An arginine stands out at this site: in the starting model, several separate parts of the binder gather around it. The target is a protein annotated as a DUF based on an E. rectale gene description, from Lachnospiraceae, and the sequence may be one domain of it. The binder is a 65-residue minibinder.

Target sequence: MTAKLLEKHITDTIREWQVKIGYEGGTMKLYYPAESLRRSLSLDETEDLDAALAAFCKEVQLRFGTLAISAVKDRYCMEIPEEGCSYIERKIPVPELLQNLLQVITTPGNTMEQVRNCFSSYAEKMHTTVEENASEEHEMGHVFSFSDPSVDEYCYCVEENEFGLTYHRFSREDYEAL

Starting binder: MVPVDYPLDIEKLFEEFDDIFYIIVKKLNKDTYLLIFLAKKNGKIKVYEYIIDKNGKILSKKIRK

This is the structural model for those sequences.
């Protein structure tokens, strides 16, 4: 049960990437700082992260296949094999908000106004409100989140720049750790 | 640090920079990608804008003003 949050975040990340960039087969690598993994596994500083990751890999093996974990500088590189990525592509539906946001992001001529409309329309449908804040310290544009995190737990940083609209999705904990 | 979720070979960015706080990725066309990232190098934190191909080859580098 302690592995549920990390599995969810890996699944959500891979599915997001498959929709955003496309998926034509193969493995996927995710690079996590140790502290991000500790948060996702609910581990304090005294607990053995390597042992917890080994247990996690066993727990998800039937769904993701055999994960490979290695070190890259100060991060863990978690490699999800093709069978895990294919499982996610087949079984995990694309969230409605993400579909709508990506359509806005990829349509030439759209601006932050269309992004705001996308979030406010979804918030109305889900009976919550949208929080929008400027991300001046980290130059990430505007940060959108829902007041009710059960509707969507993530923060969405959207920027309007010379390339049009760009975005990045964070878990709220990872965003706060910046 | 923030997780960097990435199907492209970006490991050389971890070698070039002291720290990378986030990477924003946008596909520009079939074979090229825009990376916008906040990173620390030589004690200074700046926003970088790289264009790379699908194999991680850097086609363009720019430091945002």
């Amino acid at each position: 049960m302690t592995a549920k949050l990390l599995e969810k975040h890996i699944t959500d990340t891979i599915r997001e990437w498959q929709v955003k960039i496309g998926y034509e087969g193969g493995t996927m690598k995710l690079y996590y700082p140790a502290e991000s993994l500790r948060r996702s596994l609910s581990l304090d500083e005294t607990e053995d992260l390597d042992a917890a990751l080994a247990a996690f890999c066993k727990e998800v093996q039937l769904r993701f296949g055999t994960l490979a974990i290695s070190a890259v500088k100060d991060r863990y590189c978690m490699e999800i094999p093709e069978e895990g990525c294919s499982y996610i592509e087949r079984k995990i539906p694309v969230p409605e908000l993400l579909q709508n946001l990506l359509q806005v992001i990829t349509t030439p001529g759209n601006t932050m106004e269309q992004v705001r409309n996308c979030f406010s329309s979804y918030a109305e449908k889900m009976h919550t409100t949208v929080e929008e804040n400027a991300s001046e310290e980290h130059e990430m544009g505007h940060v959108f989140s829902f007041s009710d995190p059960s509707v969507d737990e993530y923060c969405y940083c959207v920027e309007e720049n010379e390339f049009g609209l760009t975005y990045h999705r964070f878990s709220r904990e990872d965003y706060e750790a910046l | 640090m923030v997780p960097v979720d990435y199907p492209l070979d970006i490991e050389k960015l971890f070698e070039e920079f002291d720290d990378i706080f986030y990477i924003i990725v946008k596909k520009l066309n079939k074979d090229t990608y825009l990376l916008i990232f906040l990173a620390k190098k030589n004690g200074k934190i700046k926003v970088y804008e790289y264009i790379i191909d699908k194999n991680g080859k850097i086609l363009s580098k720019k430091i945002r003003k």

The arginine is the target's R75. The binder's M1 and F14 lie against it, and the backbones of V2 and I20 hydrogen-bond to it. Nearby, the binder's opening loop runs along the target's strand from M28 to Y32, while its strand 1 reaches H138, M140 and the stretch from F163 to F170. Structures and outcomes alike are computed here, not measured: they are likely, but nobody has verified them.

### Y6M/K27L

This candidate changes Y6 in the opening loop and K27 on strand 1. The predicted grip of the Y6M/K27L variant on the target loosens. Y6 rests on the target's W17; M6 makes only slight contact with W17, M28 and K29. K27's side chain hydrogen-bonds to the backbone of I21, and L27 keeps only the packing there. Leucine's nonpolar side chain cannot replace that bond, which may be part of the cost. Neither mutation is carried forward.

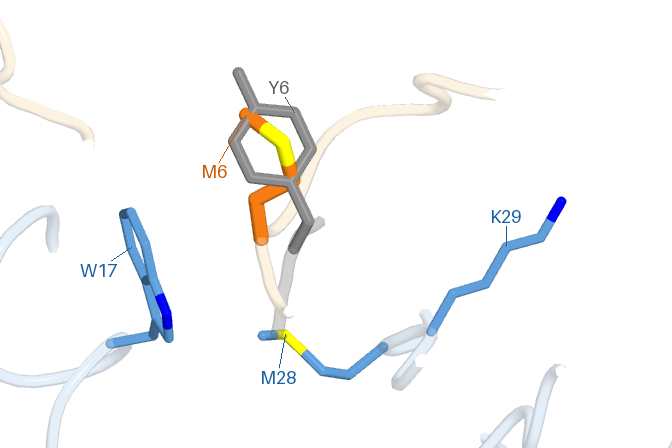
Close-up of Y6M, with the old side chain in gray, the new one in orange and the target's W17, M28 and K29 in blue. Each close-up shows one of several predicted models, with close polar atoms joined by dashes; the text goes by what most predictions agree on, which may be fewer bonds.

### K26W

The candidate mutation replaces a strand 1 lysine with tryptophan. In silico, the K26W variant's affinity declines far below that of the running best. K26's side chain hydrogen-bonds to the backbone of the target's F163 and L165 and lies against T166. For W26 the model settles on no reliable placement, so there are no new contacts to read. A plausible reason is that a bulky, uncharged ring cannot stand in for a slim, charged lysine. K26 stays.

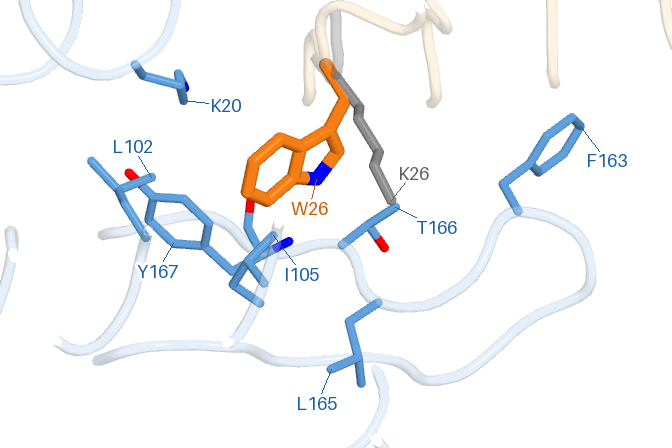
Close-up of K26W, the variant laid onto the earlier design's pose, with the target's K20, L102, I105, F163, L165, T166 and Y167.

### V4F

Here a small nonpolar residue in the opening loop becomes a large aromatic one. Following V4F, this binder is predicted to bind the target about as tightly as the running best. V4 pairs backbone to backbone with the target's Y31. F4 pairs with K29 instead and rests its ring on Y31. Both side chains are nonpolar, which may be why the exchange costs little. With no gain, V4 remains.

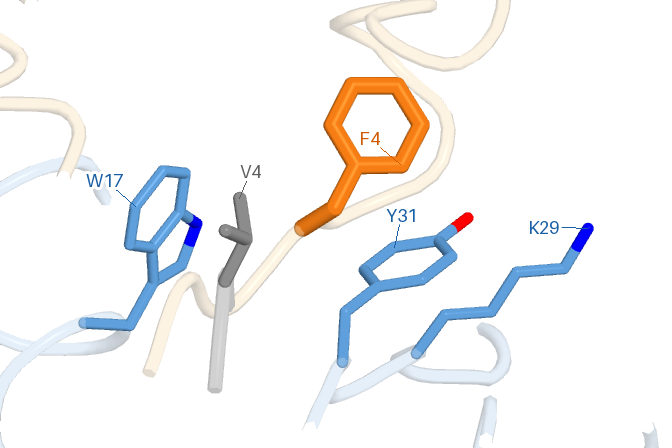
Close-up of V4F, the old binder laid onto the new pose, with the target's W17, K29 and Y31.

### Y22R/K62M

This candidate alters Y22 on strand 1 and K62 on strand 4. Computed for Y22R/K62M: far weaker binding to the target. Y22 hydrogen-bonds through its side chain to the backbone of H138 and packs against M140 and F170, while K62 forms a salt bridge with the target's E162. The variant has no trustworthy pose. Arginine's charge probably suits the nonpolar M140 and F170 poorly, and methionine cannot form a salt bridge, but the two effects are not separated. Both mutations are dropped.

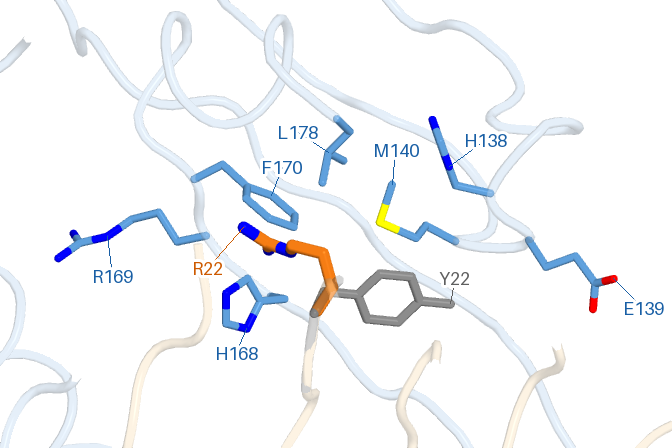
Close-up of Y22R, the variant laid onto the earlier design's pose, with the target's H138, E139, M140, H168, R169, F170 and L178.

### Y22E/K26Y

Two strand 1 positions change together. Against the running best, Y22E/K26Y likely loses on binding by a wide margin. The tyrosine's contacts with H138, M140 and F170 and the lysine's with F163, L165 and T166 are all at stake, and the model again gives no dependable placement. Glutamate brings a negative charge where an aromatic ring sat, a likely mismatch, though K26Y may share the blame. The running best is unchanged.

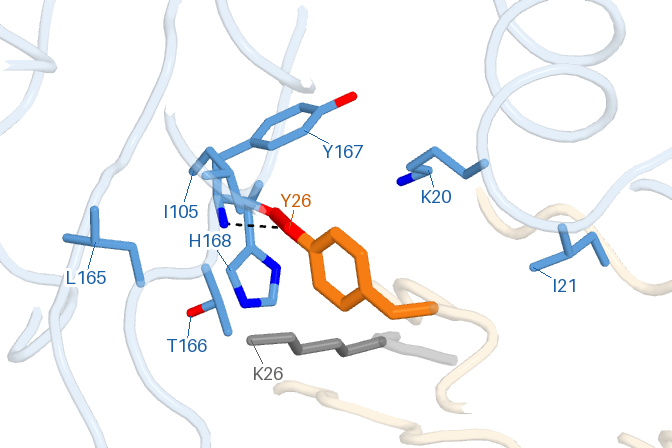
Close-up of K26Y, with the target's K20, I21, I105, L165, T166, Y167 and H168.

### V2I/Y6R

Both mutations fall in the opening loop. The predicted grip of the V2I/Y6R variant on the target tightens. V2 gives up its backbone hydrogen bond to R75 and its packing on L178, and I2 only brushes Y31. Y6 leaves W17, and R6's side chain hydrogen-bonds to the backbone of G22. Elsewhere, E11's salt bridge with the target's K29 disappears, as does K26's packing on T166. Arginine's long, polar side chain may help by reaching backbone that tyrosine did not, but the pair cannot be split. Both mutations are carried forward.

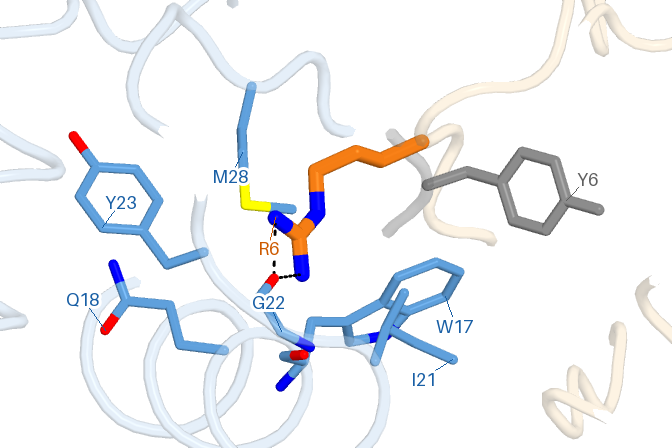
Close-up of Y6R, the old binder laid onto the new pose, with the target's W17, Q18, I21, G22, Y23 and M28.

### P3Y/Y22I

This candidate joins a loop mutation to one on strand 1. In silico, the P3Y/Y22I variant's affinity declines sharply relative to the running best. Y3 gains a backbone pairing with Y31 and packs on Y31 and R75, where P3 only grazed L30. Y22, however, packs on M140, H168 and F170, and I22 holds no steady contact. The whole pose shifts, and V47 leaves E139. Losing the aromatic ring at position 22 may outweigh the gains at position 3. Neither mutation is kept.

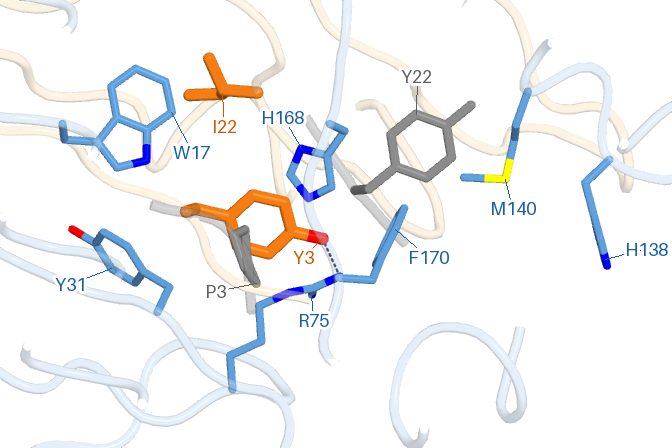
Close-up of P3Y and Y22I, with the target's W17, Y31, R75, H138, M140, H168 and F170.

### L8F/Y22I

L8 sits in the loop before helix 1; Y22 is on strand 1. Following L8F/Y22I, this binder is predicted to bind the target much less tightly. Position 8 has no steady target contact before or after. Y22's packing on M140, H168 and F170 gives way to a faint touch of I22 on Y31, the pose shifts, and V25 loses I21. Isoleucine has no aromatic ring to offer, a likely part of the loss. The running best keeps L8 and Y22.

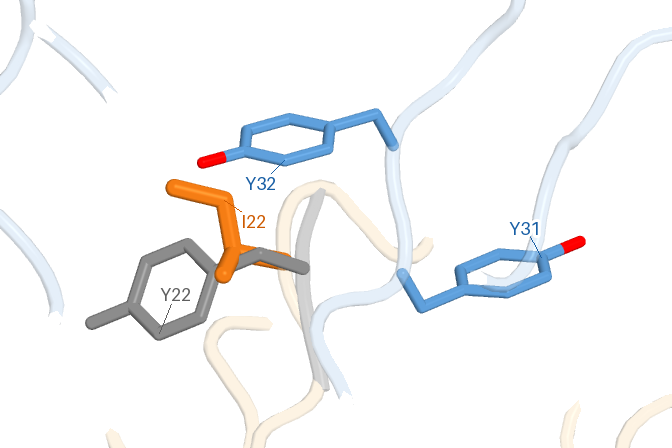
Close-up of Y22I, the old binder laid onto the new pose, with the target's Y31 and Y32.

### D19E/R64K

Both mutations preserve charge, one on strand 1 and one near the binder's end. Computed for D19E/R64K: weaker binding to the target. D19 has a salt bridge with R75, whereas E19 lies near the like-charged D74. R64 has one with E159, whereas K64 merely grazes N161. L28 and I51 gain packing on F163, but V47 loses E139. Losing two pairings of opposite charge plausibly costs more than the new packing returns. D19 and R64 stay.

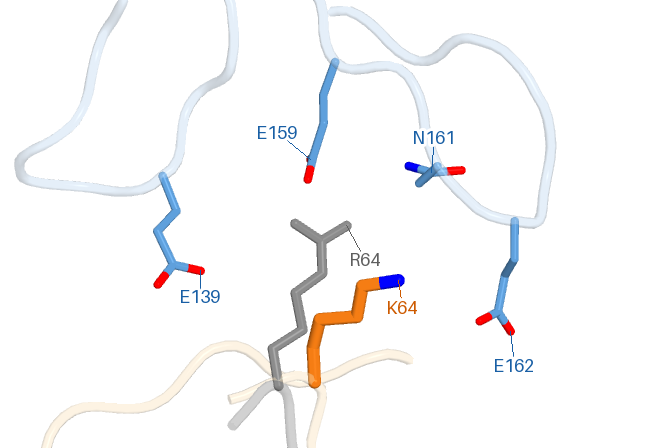
Close-up of R64K, with the target's E139, E159, N161 and E162.

### I10R/Y22K

The candidate puts a positive charge on helix 1 and another on strand 1. Against the running best, I10R/Y22K likely loses on binding, and heavily. I10 packs on the target's Y31, and Y22 on M140, H168 and F170. Neither replacement has a pose worth interpreting. Charged side chains probably make poor substitutes in this largely nonpolar and aromatic packing, though the shares of the two mutations are unknown. Neither goes forward.

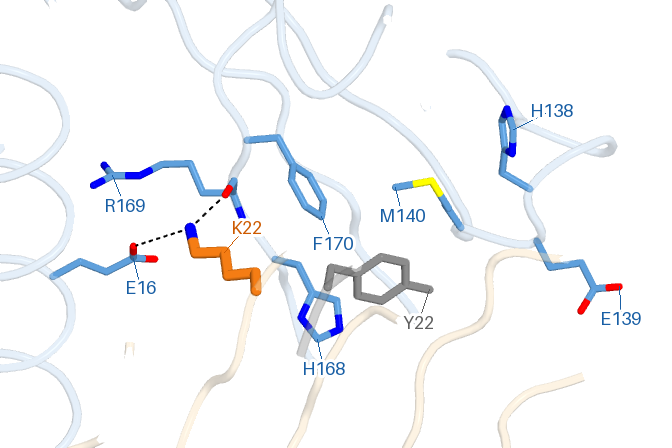
Close-up of Y22K, with the target's E16, H138, E139, M140, H168, R169 and F170.

### L8F

This loop mutation is now tried by itself. The predicted grip of the L8F variant on the target neither tightens nor loosens to any real degree. Neither L8 nor F8 holds a steady target contact; the one change elsewhere is that D5 now packs on K29. A side chain that does not meet the target probably has little direct influence. The running best is unchanged.

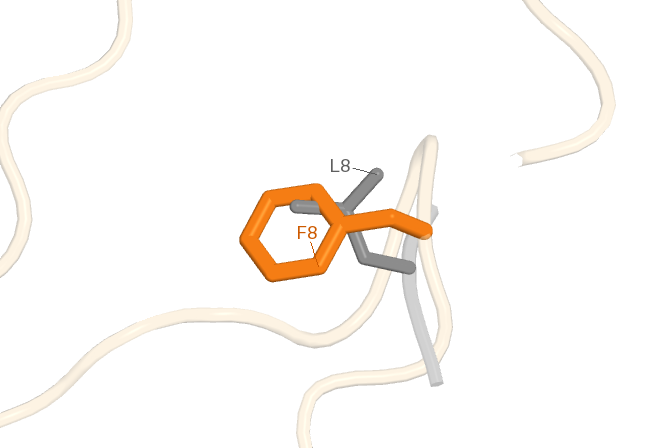
Close-up of L8F, with no target residue close enough to be drawn.

### I20L/K27S

Both mutations lie on strand 1. In silico, the I20L/K27S variant's affinity declines greatly relative to the running best. I20 hydrogen-bonds to R75 through its backbone, and K27 lightly touches I21. The variant's placement is too uncertain to compare. K27S looks the more drastic mutation, since it removes both length and charge, but nothing isolates it. I20 and K27 remain.

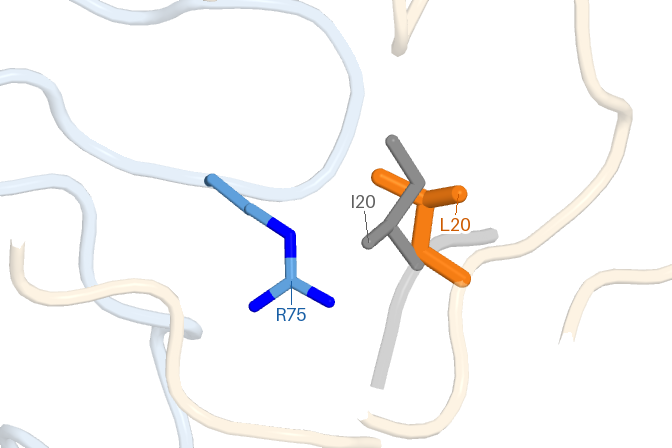
Close-up of I20L, with the target's R75.

### L8F/E11K

L8F returns, joined by a charge reversal on helix 1. Following L8F/E11K, this binder is predicted to bind the target more tightly. E11 hydrogen-bonds to and packs on Y31; K11 has no steady contact, and neither does F8. M1 gains a backbone hydrogen bond to R75 and I2 packs on H9 and L30, while V25 loses I21 and V47 loses E139. Since L8F alone changes little, E11K is the likelier source of the gain, but the contacts do not clearly explain it. Both mutations join the running best.

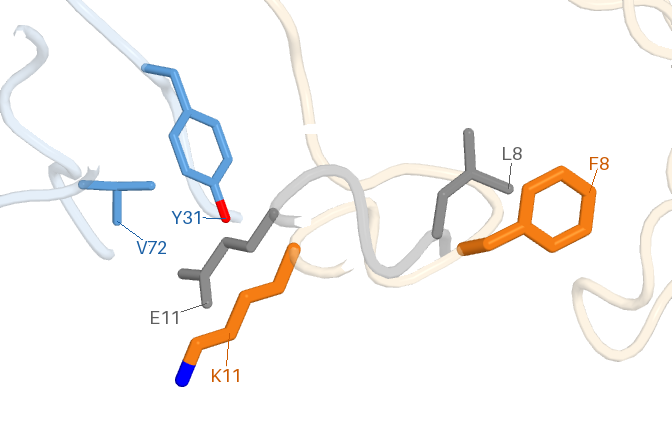
Close-up of E11K and L8F, with the target's Y31 and V72.

### P3Y

The opening-loop proline becomes tyrosine, this time alone. Computed for P3Y: tighter binding to the target. The backbone pairing with Y31 survives, and Y3's side chain adds a hydrogen bond to R75 and packs on it. Y22 regains its hydrogen bond to the backbone of H138. In exchange, M1 loses a backbone hydrogen bond to D174, I2 loses L30 and R6 loses W17. Tyrosine probably suits R75 because it offers both an aromatic face and a polar hydroxyl. P3Y is carried forward.

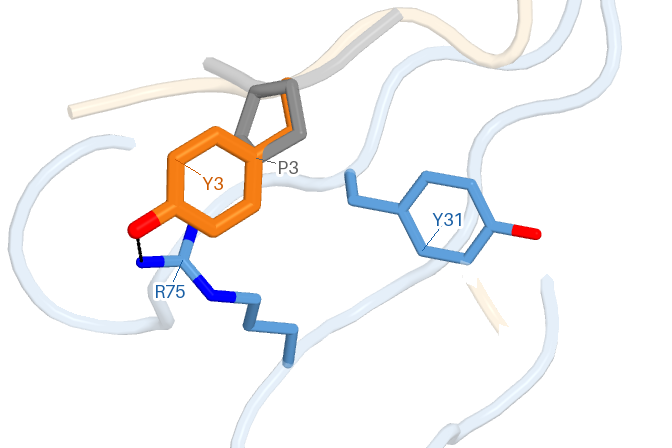
Close-up of P3Y, with the target's Y31 and R75.

### Y22I/I36V

This candidate pairs a strand 1 mutation with a slight trimming on strand 2. Against the running best, Y22I/I36V likely loses on binding by a large margin. Y22's side chain hydrogen-bonds to the backbone of H138 and E139 and packs on H138 and M140; I22 packs only on H168. I36's light touches on E159, N161 and T166 vanish, and so does V47's contact with E139. Isoleucine can supply neither the hydrogen bonds nor the ring, which probably matters more than the trimming. Both are discarded.

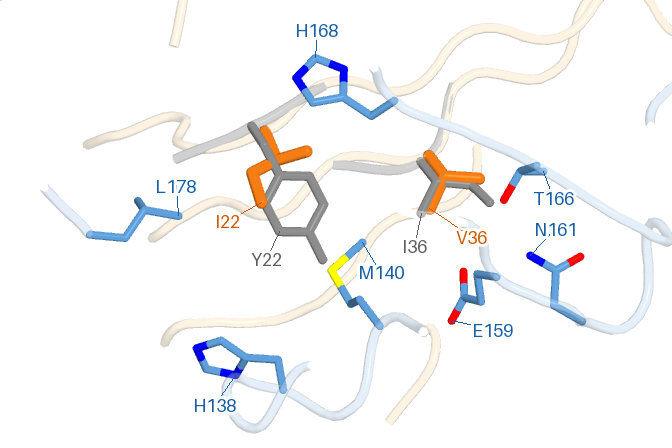
Close-up of Y22I and I36V, with the target's H138, M140, E159, N161, T166, H168 and L178.

### D5E/I24G

One mutation lengthens an acid in the opening loop; the other strips a side chain from strand 1. The predicted grip of the D5E/I24G variant on the target loosens greatly. E5 keeps D5's backbone pairing with K29 and adds a salt bridge to it and a hydrogen bond to Y31, but loses the side-chain bond to K29's backbone. I24 packs on H168, while G24 has only a backbone hydrogen bond there. R6 also loses its contacts with W17 and M28. Glycine's missing side chain is a plausible weakness, though D5E is not cleared. Neither mutation is kept.

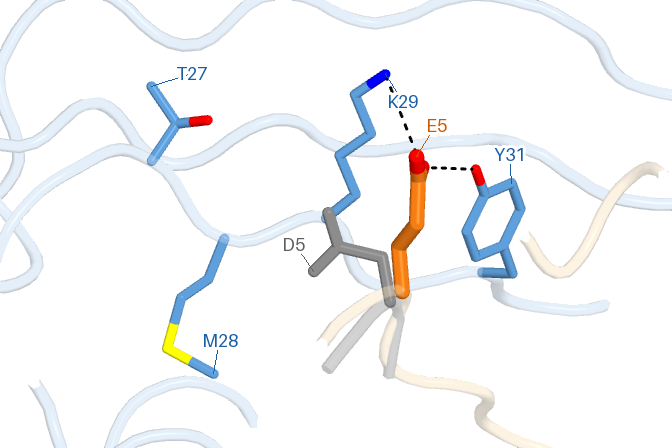
Close-up of D5E, with the target's T27, M28, K29 and Y31.

### The overall best

The best design carries V2I, P3Y, Y6R, L8F and E11K, and is predicted to bind far better than the start.

Final binder: MIYVDRPFDIKKLFEEFDDIFYIIVKKLNKDTYLLIFLAKKNGKIKVYEYIIDKNGKILSKKIRK

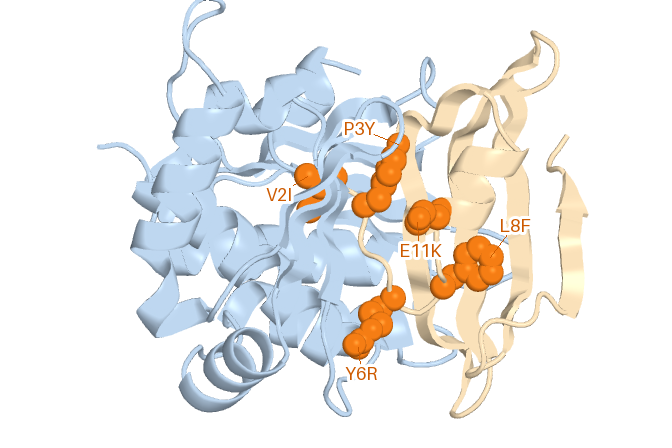
The whole final complex, with the target in pale blue, the binder in pale orange and the side chains that differ from the start as orange spheres.

### What this target wants from a binder

The predictions favor an opening loop that follows the target's strand from M28 to Y32 and reaches R75. At position 3, a tyrosine that can both pack on R75 and hydrogen-bond to it is favored over proline. At position 6, arginine does well, though only alongside V2I. Position 4 accepts either valine or phenylalanine.

On strand 1, the predictions favor keeping Y22, an aromatic residue with a hydroxyl, near H138 and M140. Arginine, glutamate, lysine and isoleucine all fare far worse there. Each came with a partner, but L8F is neutral alone and P3Y helps alone, which points to Y22I as the trouble in those pairs. K26 should stay a lysine facing F163 and L165: tryptophan fails by itself, and tyrosine fails in a pair. Keeping K27 and I24 is the cautious choice, since their replacements lost only in combinations.

At the edges, D19 near R75 and R64 near E159 seem best left alone, because even charge-preserving swaps lose when made together. Lysine at position 11 is favored over glutamate for reasons the contacts leave open, and position 8 matters little. Above all, avoid putting charge in place of Y22 or a bulky ring in place of K26.